Target, the archaeal UPF0179 protein B6U71_00955: MITLIGKALAEEGLEFQYRGPLMECRTCKLKNVCFNLDEGKWYRITKIRDKEHDCKIHEGGKVVTVEVEEIPVPIIISAKNVVEGETITYKPVSCRDTKCEYYPLCHPIGLREGDKIKIVKVLENVECDKKNLKKVLVTW

Starting binder, a 123-residue nanobody (VHH): QVQLQESGGGLVQPGGSLRLSCAASGFTVSNYYMYWVRQAPEKGLEWVSTISWYEGSTYYKDSVKGRFTVSRDNAKNTLYLQMNSLKPEDAAQYYCAKNVSIDGGGRVTFDSRGQGTQVTVSS

Predicted structure:
Amino acid sequence: MITLIGKALAEEGLEFQYRGPLMECRTCKLKNVCFNLDEGKWYRITKIRDKEHDCKIHEGGKVVTVEVEEIPVPIIISAKNVVEGETITYKPVSCRDTKCEYYPLCHPIGLREGDKIKIVKVLENVECDKKNLKKVLVTW
Amino acid sequence: QVQLQESGGGLVQPGGSLRLSCAASGFTVSNYYMYWVRQAPEKGLEWVSTISWYEGSTYYKDSVKGRFTVSRDNAKNTLYLQMNSLKPEDAAQYYCAKNVSIDGGGRVTFDSRGQGTQVTVSS
Repeated sequence: MITLIGKALAEEGLEFQYRGPLMECRTCKLKNVCFNLDEGKWYRITKIRDKEHDCKIHEGGKVVTVEVEEIPVPIIISAKNVVEGETITYKPVSCRDTKCEYYPLCHPIGLREGDKIKIVKVLENVECDKKNLKKVLVTW
Repeated sequence: QVQLQESGGGLVQPGGSLRLSCAASGFTVSNYYMYWVRQAPEKGLEWVSTISWYEGSTYYKDSVKGRFTVSRDNAKNTLYLQMNSLKPEDAAQYYCAKNVSIDGGGRVTFDSRGQGTQVTVSS
């Protein structure tokens, strides 16, 4: 799939999280290419294409067309019935301590309760306030 | 309190080596994608390398492949950049960063970065 990225940091192999559409870009004729990714997902740049465009939000700058691939996202979920290769319904961890170092993994951007997620890999257990949690890699 | 502190910069001759360190506190480096970026005077930020969080896969800007090696020590919660065969074009302020994000306008942001360490290569 393709998107547009500021030329200065466009390099093959760069991995990044997409933060979602910008309000400043709603009226730009290129927005459908820039908005081609899903918020909260991670991507890797696989190829840089020749085509450049002027962009009003990049100081003195251009955006360049890049090819990207989606890469698995690390999250923390309940350890109950977690099996590699299975698709499950996402349920966020009930703890809402925003100061916890694990908060971004327990409440990942772009996932909502009810979303279907595929468990790509099961990683280590995570202990939190008597909860039995696991760190996993997922796609959705 | 998330903090990143870079060290190990200095003055080196072309062809020399330096090892940069990035000590992290307030978070566990192995839970995040970690990056080295650099900025030469009056230039924009430039991505140098990435280390994936759990499997340790490493990725590099083409101009540094084979010369630079990113690594981490999870017990010390520290990220490293071994820089060999340094060239004048490698001179910059080097920063480590936690999680790189790109918005819908193609702008790059970081969750956190340090204050940087200076690398100077003089011929």

Residues are numbered sequentially along each chain, not by an antibody scheme. All structures were modelled rather than measured, so every effect on binding is a prediction.

At the site, the binder's CDR3 formed backbone hydrogen bonds with target G6, Q17, R19, G20 and H58. CDR1 reached target E15, W42, E101 and K135, while CDR2 placed W53 on a largely nonpolar patch around target P74 and L137. Framework W47 and K61 lay against target E11. The starting design served as the first lead.

The first variant combined G105L and D111R in CDR3, where the G105 backbone had hydrogen-bonded to target H58 and D111 had formed a salt bridge with target R19. With both introduced, the predicted verdict for binding was impairment, and neither was kept. The variant could not be placed reliably on the target. Arginine may have repelled target R19, or leucine may have strained the glycine-rich loop, but their effects were not separated.

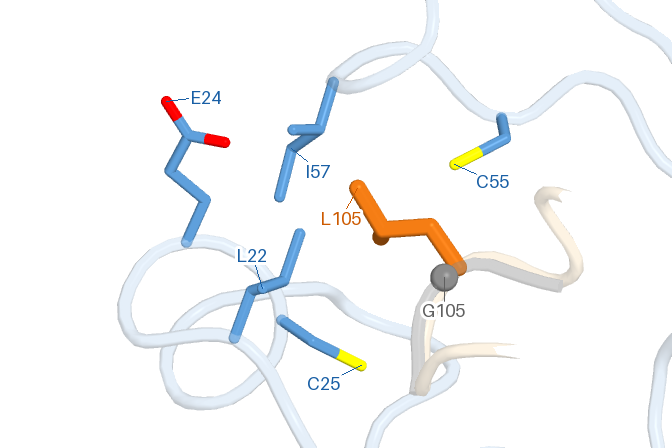
G105L is shown near target L22, C25 and I57, with the old side chain gray, the new one orange and target residues blue. Each close-up shows one of several predicted models, with close polar atoms joined by dashes; the text goes by what most predictions agree on, which may be fewer bonds.

Y59F removed the hydroxyl from a CDR2 tyrosine that lay against target G13, E15 and R44 and hydrogen-bonded to R44. Modelled recognition of the target was about equal to that of the current lead, which stayed in place. F59 still touched target E15 and R44, suggesting that the hydrogen bond contributed little.

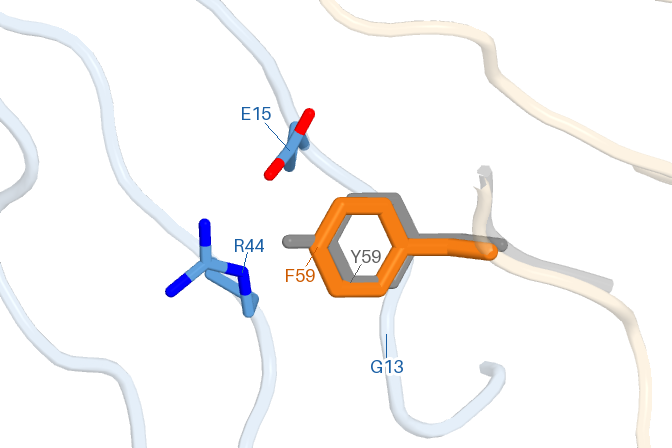
Y59F is shown with target G13, E15 and R44.

T28N replaced a CDR1 threonine whose backbone and side chain hydrogen-bonded to target E101. The binder was predicted to engage the target much as before, and T28 was retained. Asparagine reproduced these bonds, so either small polar residue appeared adequate.

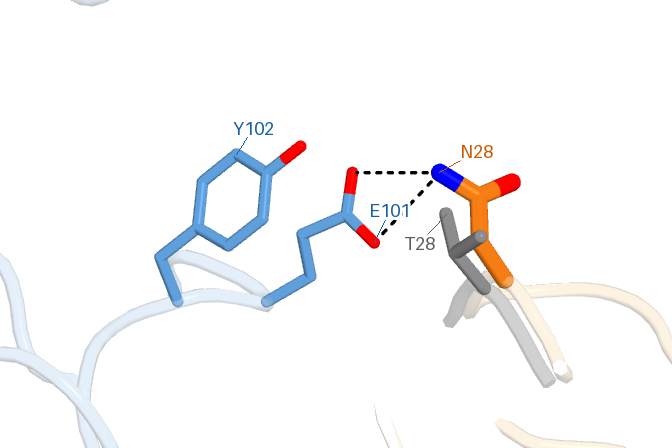
T28N is shown with target E101 and Y102.

D103F exchanged a CDR3 aspartate resting on target L22 for an aromatic residue. The resulting sequence bound with essentially unchanged tightness in the model and was not adopted. F103 touched target R19 and L22, binder R107 also reached L22, and binder E55 gained a salt bridge with target K121. Loss of the backbone bond between binder G106 and target G6 may have offset these additions.

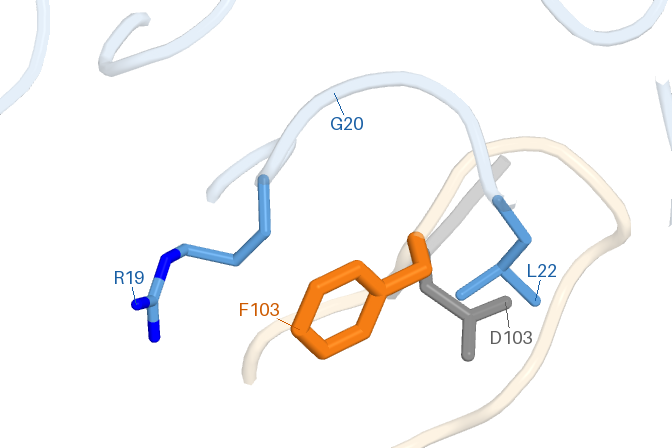
D103F is shown with target R19, G20 and L22.

W53K replaced the CDR2 tryptophan that covered target P74, L123, K135 and L137. The computed verdict was severe impairment, and the replacement was dropped. No dependable binding arrangement emerged. Lysine probably suited the patch poorly because it lacked a broad nonpolar face and brought positive charge near target K135.

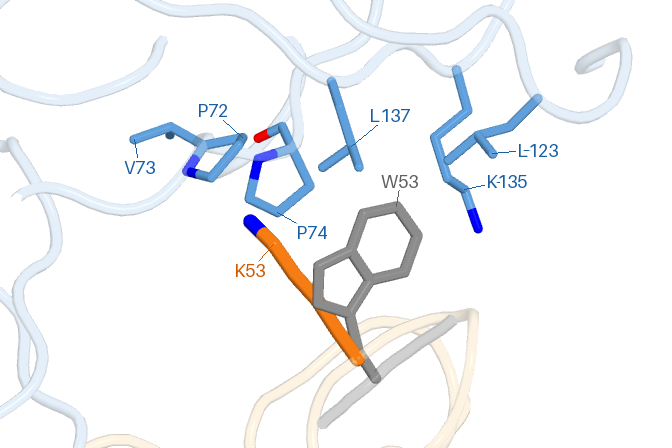
W53K is overlaid on the earlier design's pose beside target P74, L123, K135 and L137.

W53F put a smaller ring on the same patch. Predicted recognition roughly matched that of the current lead, which kept its tryptophan. Phenylalanine retained only the contact with target P74. Taken with the lysine result, this suggested that a nonpolar ring mattered more than the full reach of tryptophan.

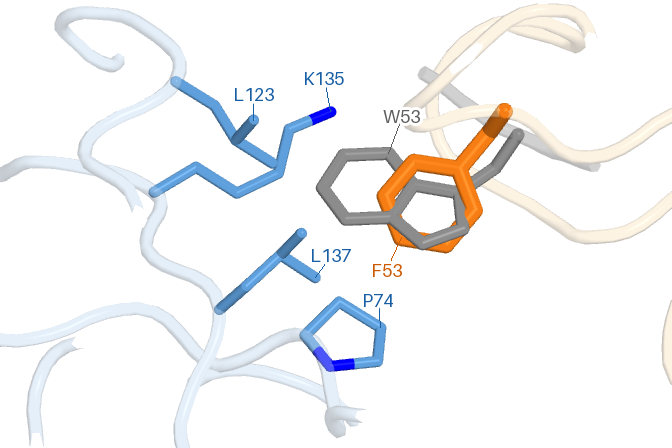
W53F is shown with target P74, L123, K135 and L137.

The next variant paired S30E in CDR1 with V108A in CDR3. S30 had made no persistent contact, whereas V108 had rested on target L9. The binder was now expected to bind more readily, and it became the current lead. E30 also lacked a stable partner, and A108 still touched target L9. Binder Y54 lost contact with target L137, as did binder Y59 with target R44. These changes did not explain the gain, and neither replacement could be credited alone.

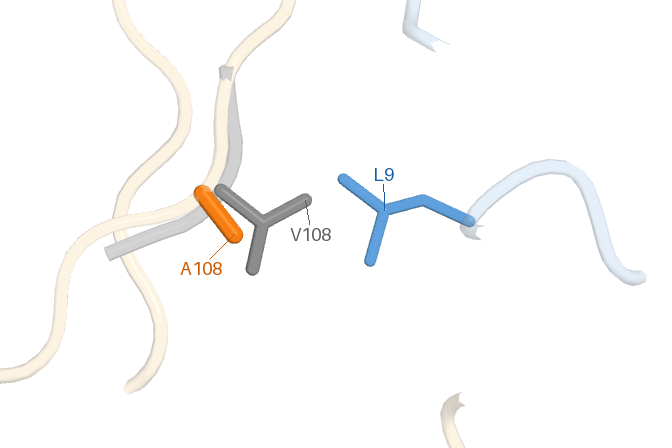
V108A is shown with target L9.

N31D placed a negative charge where a CDR1 asparagine had hydrogen-bonded to target K135. The sequence containing it was predicted to bind about as tightly as the current lead and was set aside. D31 formed a salt bridge with target K135 and touched target L105, while binder W53 reached target W42 and V73. However, binder T28 and Y32 lost their hydrogen bonds to target E101, plausibly cancelling the benefit.

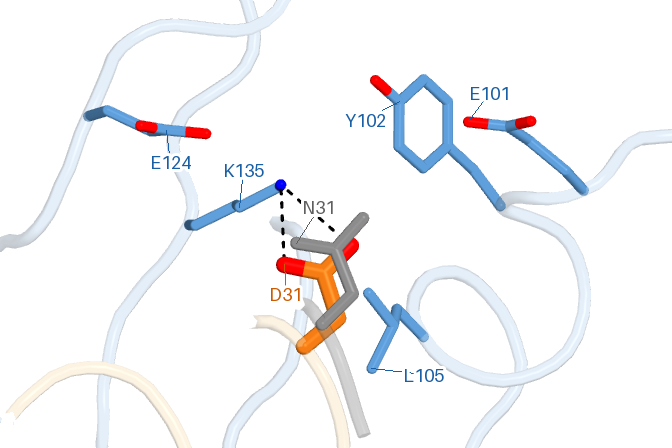
N31D is shown with target E101, L105 and K135.

G104A added a methyl group to a CDR3 glycine that was hydrogen-bonded, backbone to backbone, with target G20. Its introduction impaired predicted binding, so glycine stayed. A104 preserved the bond and met target P21, C34 and F35. Binder Y59 regained target R44, while binder R107 lost its contact with target H58. The added packing may have come at the cost of crowding, or of a backbone shape that glycine adopts more easily.

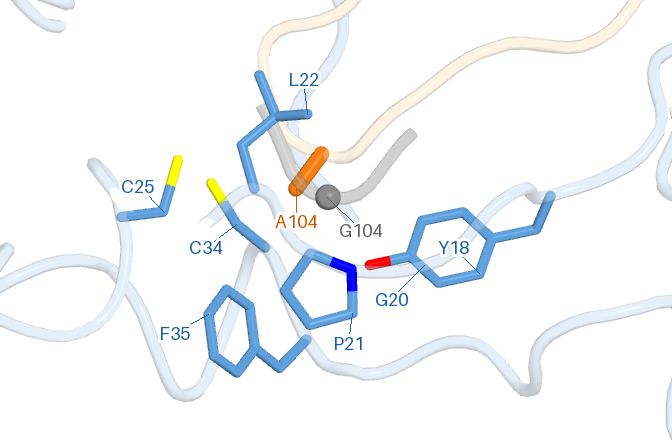
G104A is shown with target G20, P21, C34 and F35.

Y59V shortened a CDR2 side chain that, in the current lead, touched only target E15. Modelled recognition improved, and this variant became the current lead. V59 lay against target G13 instead, and binder E30 came near the like charge of target E124. The ring appeared dispensable, although the contacts gave no clear reason for valine's advantage.

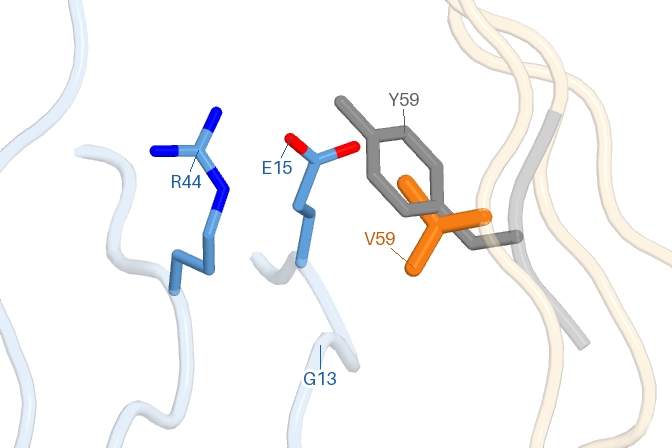
Y59V is shown with target G13, E15 and R44.

G26I enlarged a CDR1 residue that only grazed target E101. The binder was expected to bind much as before, and the replacement was not carried forward. Isoleucine's contact was equally marginal, probably because the position lay at the rim of the interface.

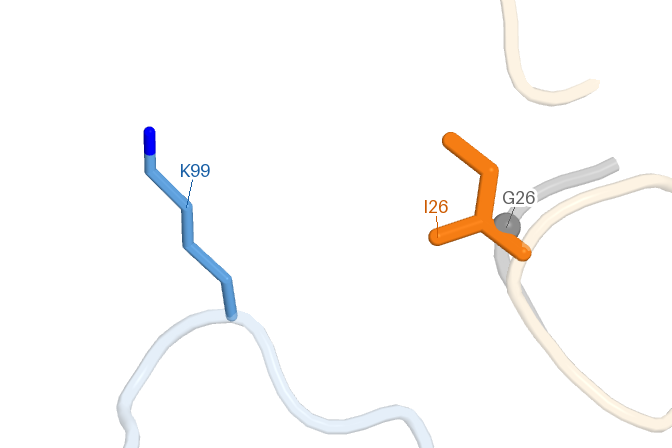
G26I is shown with target K99.

Y54W and V59H were made together in CDR2, where Y54 had touched target L123 and V59 had touched target G13. This sequence bound with little change in computed tightness, leaving the current lead in place. W54 spread across target P74, L123 and K135, and H59 lay against target E15 and hydrogen-bonded to it. Either the extra contacts were worth little or the replacements offset each other.

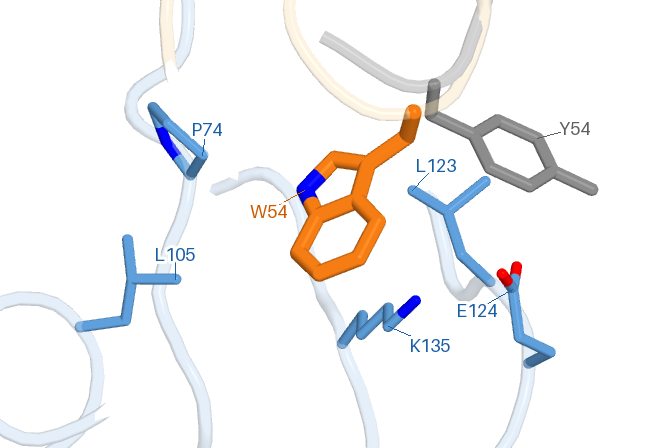
Y54W is shown with target P74, L123 and K135.

S101G removed a CDR3 side chain that had rested against target Q17 and R19. The predicted verdict was improvement, making this variant the current lead. G101 only brushed target F16, Q17 and R19, but the backbone of binder N99 gained a hydrogen bond to target R19. Binder E30 was no longer close to target E124, and binder V59 lost contact with target G13. Glycine may have let the loop settle more comfortably along the target strand.

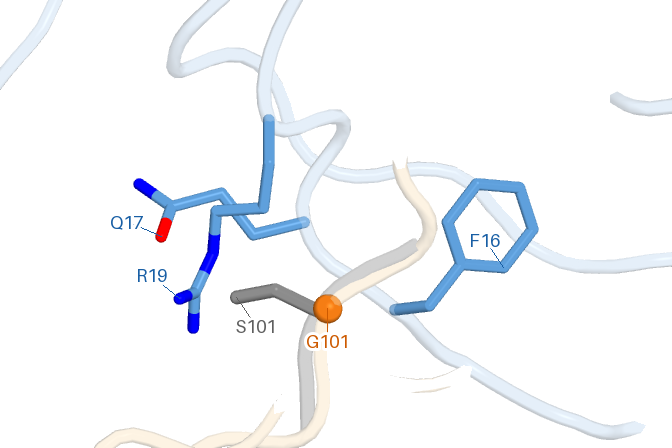
S101G is shown with target F16, Q17 and R19.

Y54D in CDR2 was combined with R107Y in CDR3. Y54 had contacted target L123 and E124, and R107 had contacted target I57 and H58. Predicted recognition was poorer than in the current lead, and the pair was discarded. D54 found no lasting partner, and Y107 kept only target H58. Binder N31 lost its bond to target K135, binder Y35 shifted its packing from target E15 to L14, and binder V59 regained target G13. Trading a ring for a negative charge near target E124 may have hurt, though R107Y could also have contributed.

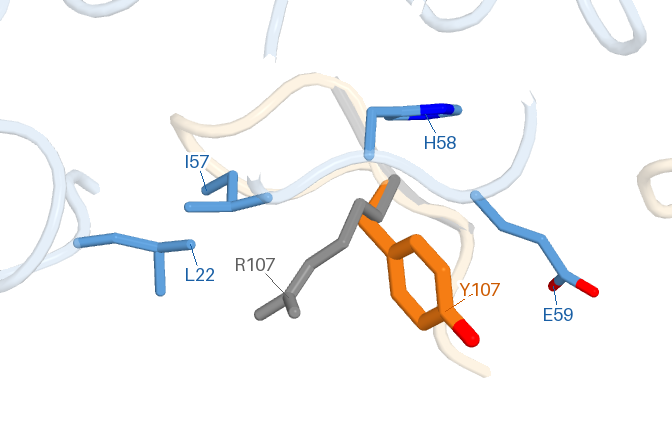
R107Y is shown with target L22, I57 and H58.

G104T and T109Q altered CDR3 at the glycine bonded to target G20 and at a threonine that skimmed target R19. The sequence containing them was predicted to bind far more loosely and was not kept. T104 retained the backbone bond, added hydrogen bonds to target Y18 and G20, and touched target P21, C25, C34 and F35, while Q109 stayed peripheral. Binder V59 regained target G13, but binder N99 lost its bond to target R19, and binder Y35 and R107 lost packing against target E15 and I57, respectively. As with alanine, a side chain at position 104 may have disturbed the loop, although a contribution from T109Q could not be excluded.

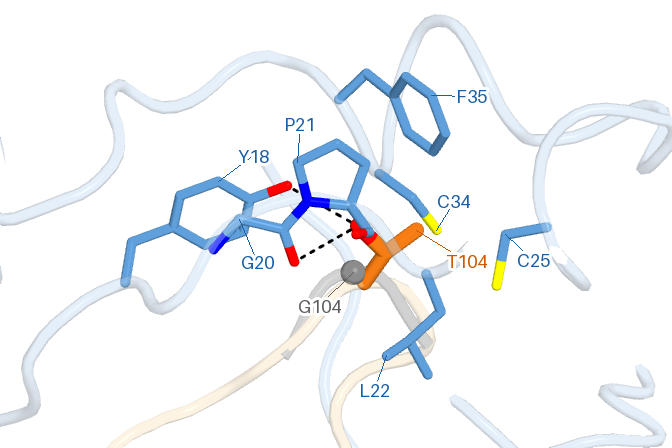
G104T is shown with target Y18, G20, P21, C25, C34 and F35.

The best design overall carried S30E, Y59V, S101G and V108A. It ranked far above the start in predicted binding, with moderate confidence in its modelled interface.

Final sequence: QVQLQESGGGLVQPGGSLRLSCAASGFTVENYYMYWVRQAPEKGLEWVSTISWYEGSTVYKDSVKGRFTVSRDNAKNTLYLQMNSLKPEDAAQYYCAKNVGIDGGGRATFDSRGQGTQVTVSS

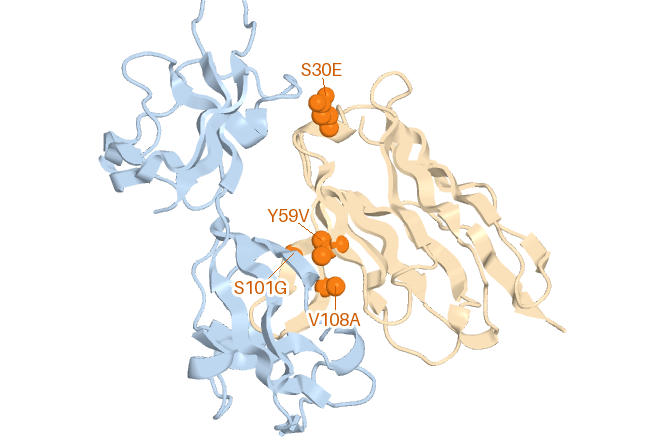
The final complex is shown with the target pale blue, the binder pale orange and the side chains that differ from the start as orange spheres.

Overall, the predictions favored a binder whose CDR3 backbone paired with the target, through V100, I102 and G104 against target Q17, R19 and G20, and through G105 and G106 against target H58 and G6. Small residues suited this loop: glycine at 101 and 104, and alanine at 108, which was tested only alongside E30. Around this core, binder Y33, Y35 and W47 covered the surface near target E11 to E15, polar residues at 28 and 31 met target E101 and K135, and binder K61 and D111 formed salt bridges with target E11 and R19. In CDR2, the models favored tryptophan or phenylalanine at 53, accommodated an aromatic residue at 54, and preferred valine to tyrosine at 59. They disfavored lysine at 53, the side chains tried at 104, and the pairs G105L with D111R and Y54D with R107Y. Added contacts alone did not reliably improve predicted binding, particularly when existing ones were lost in exchange.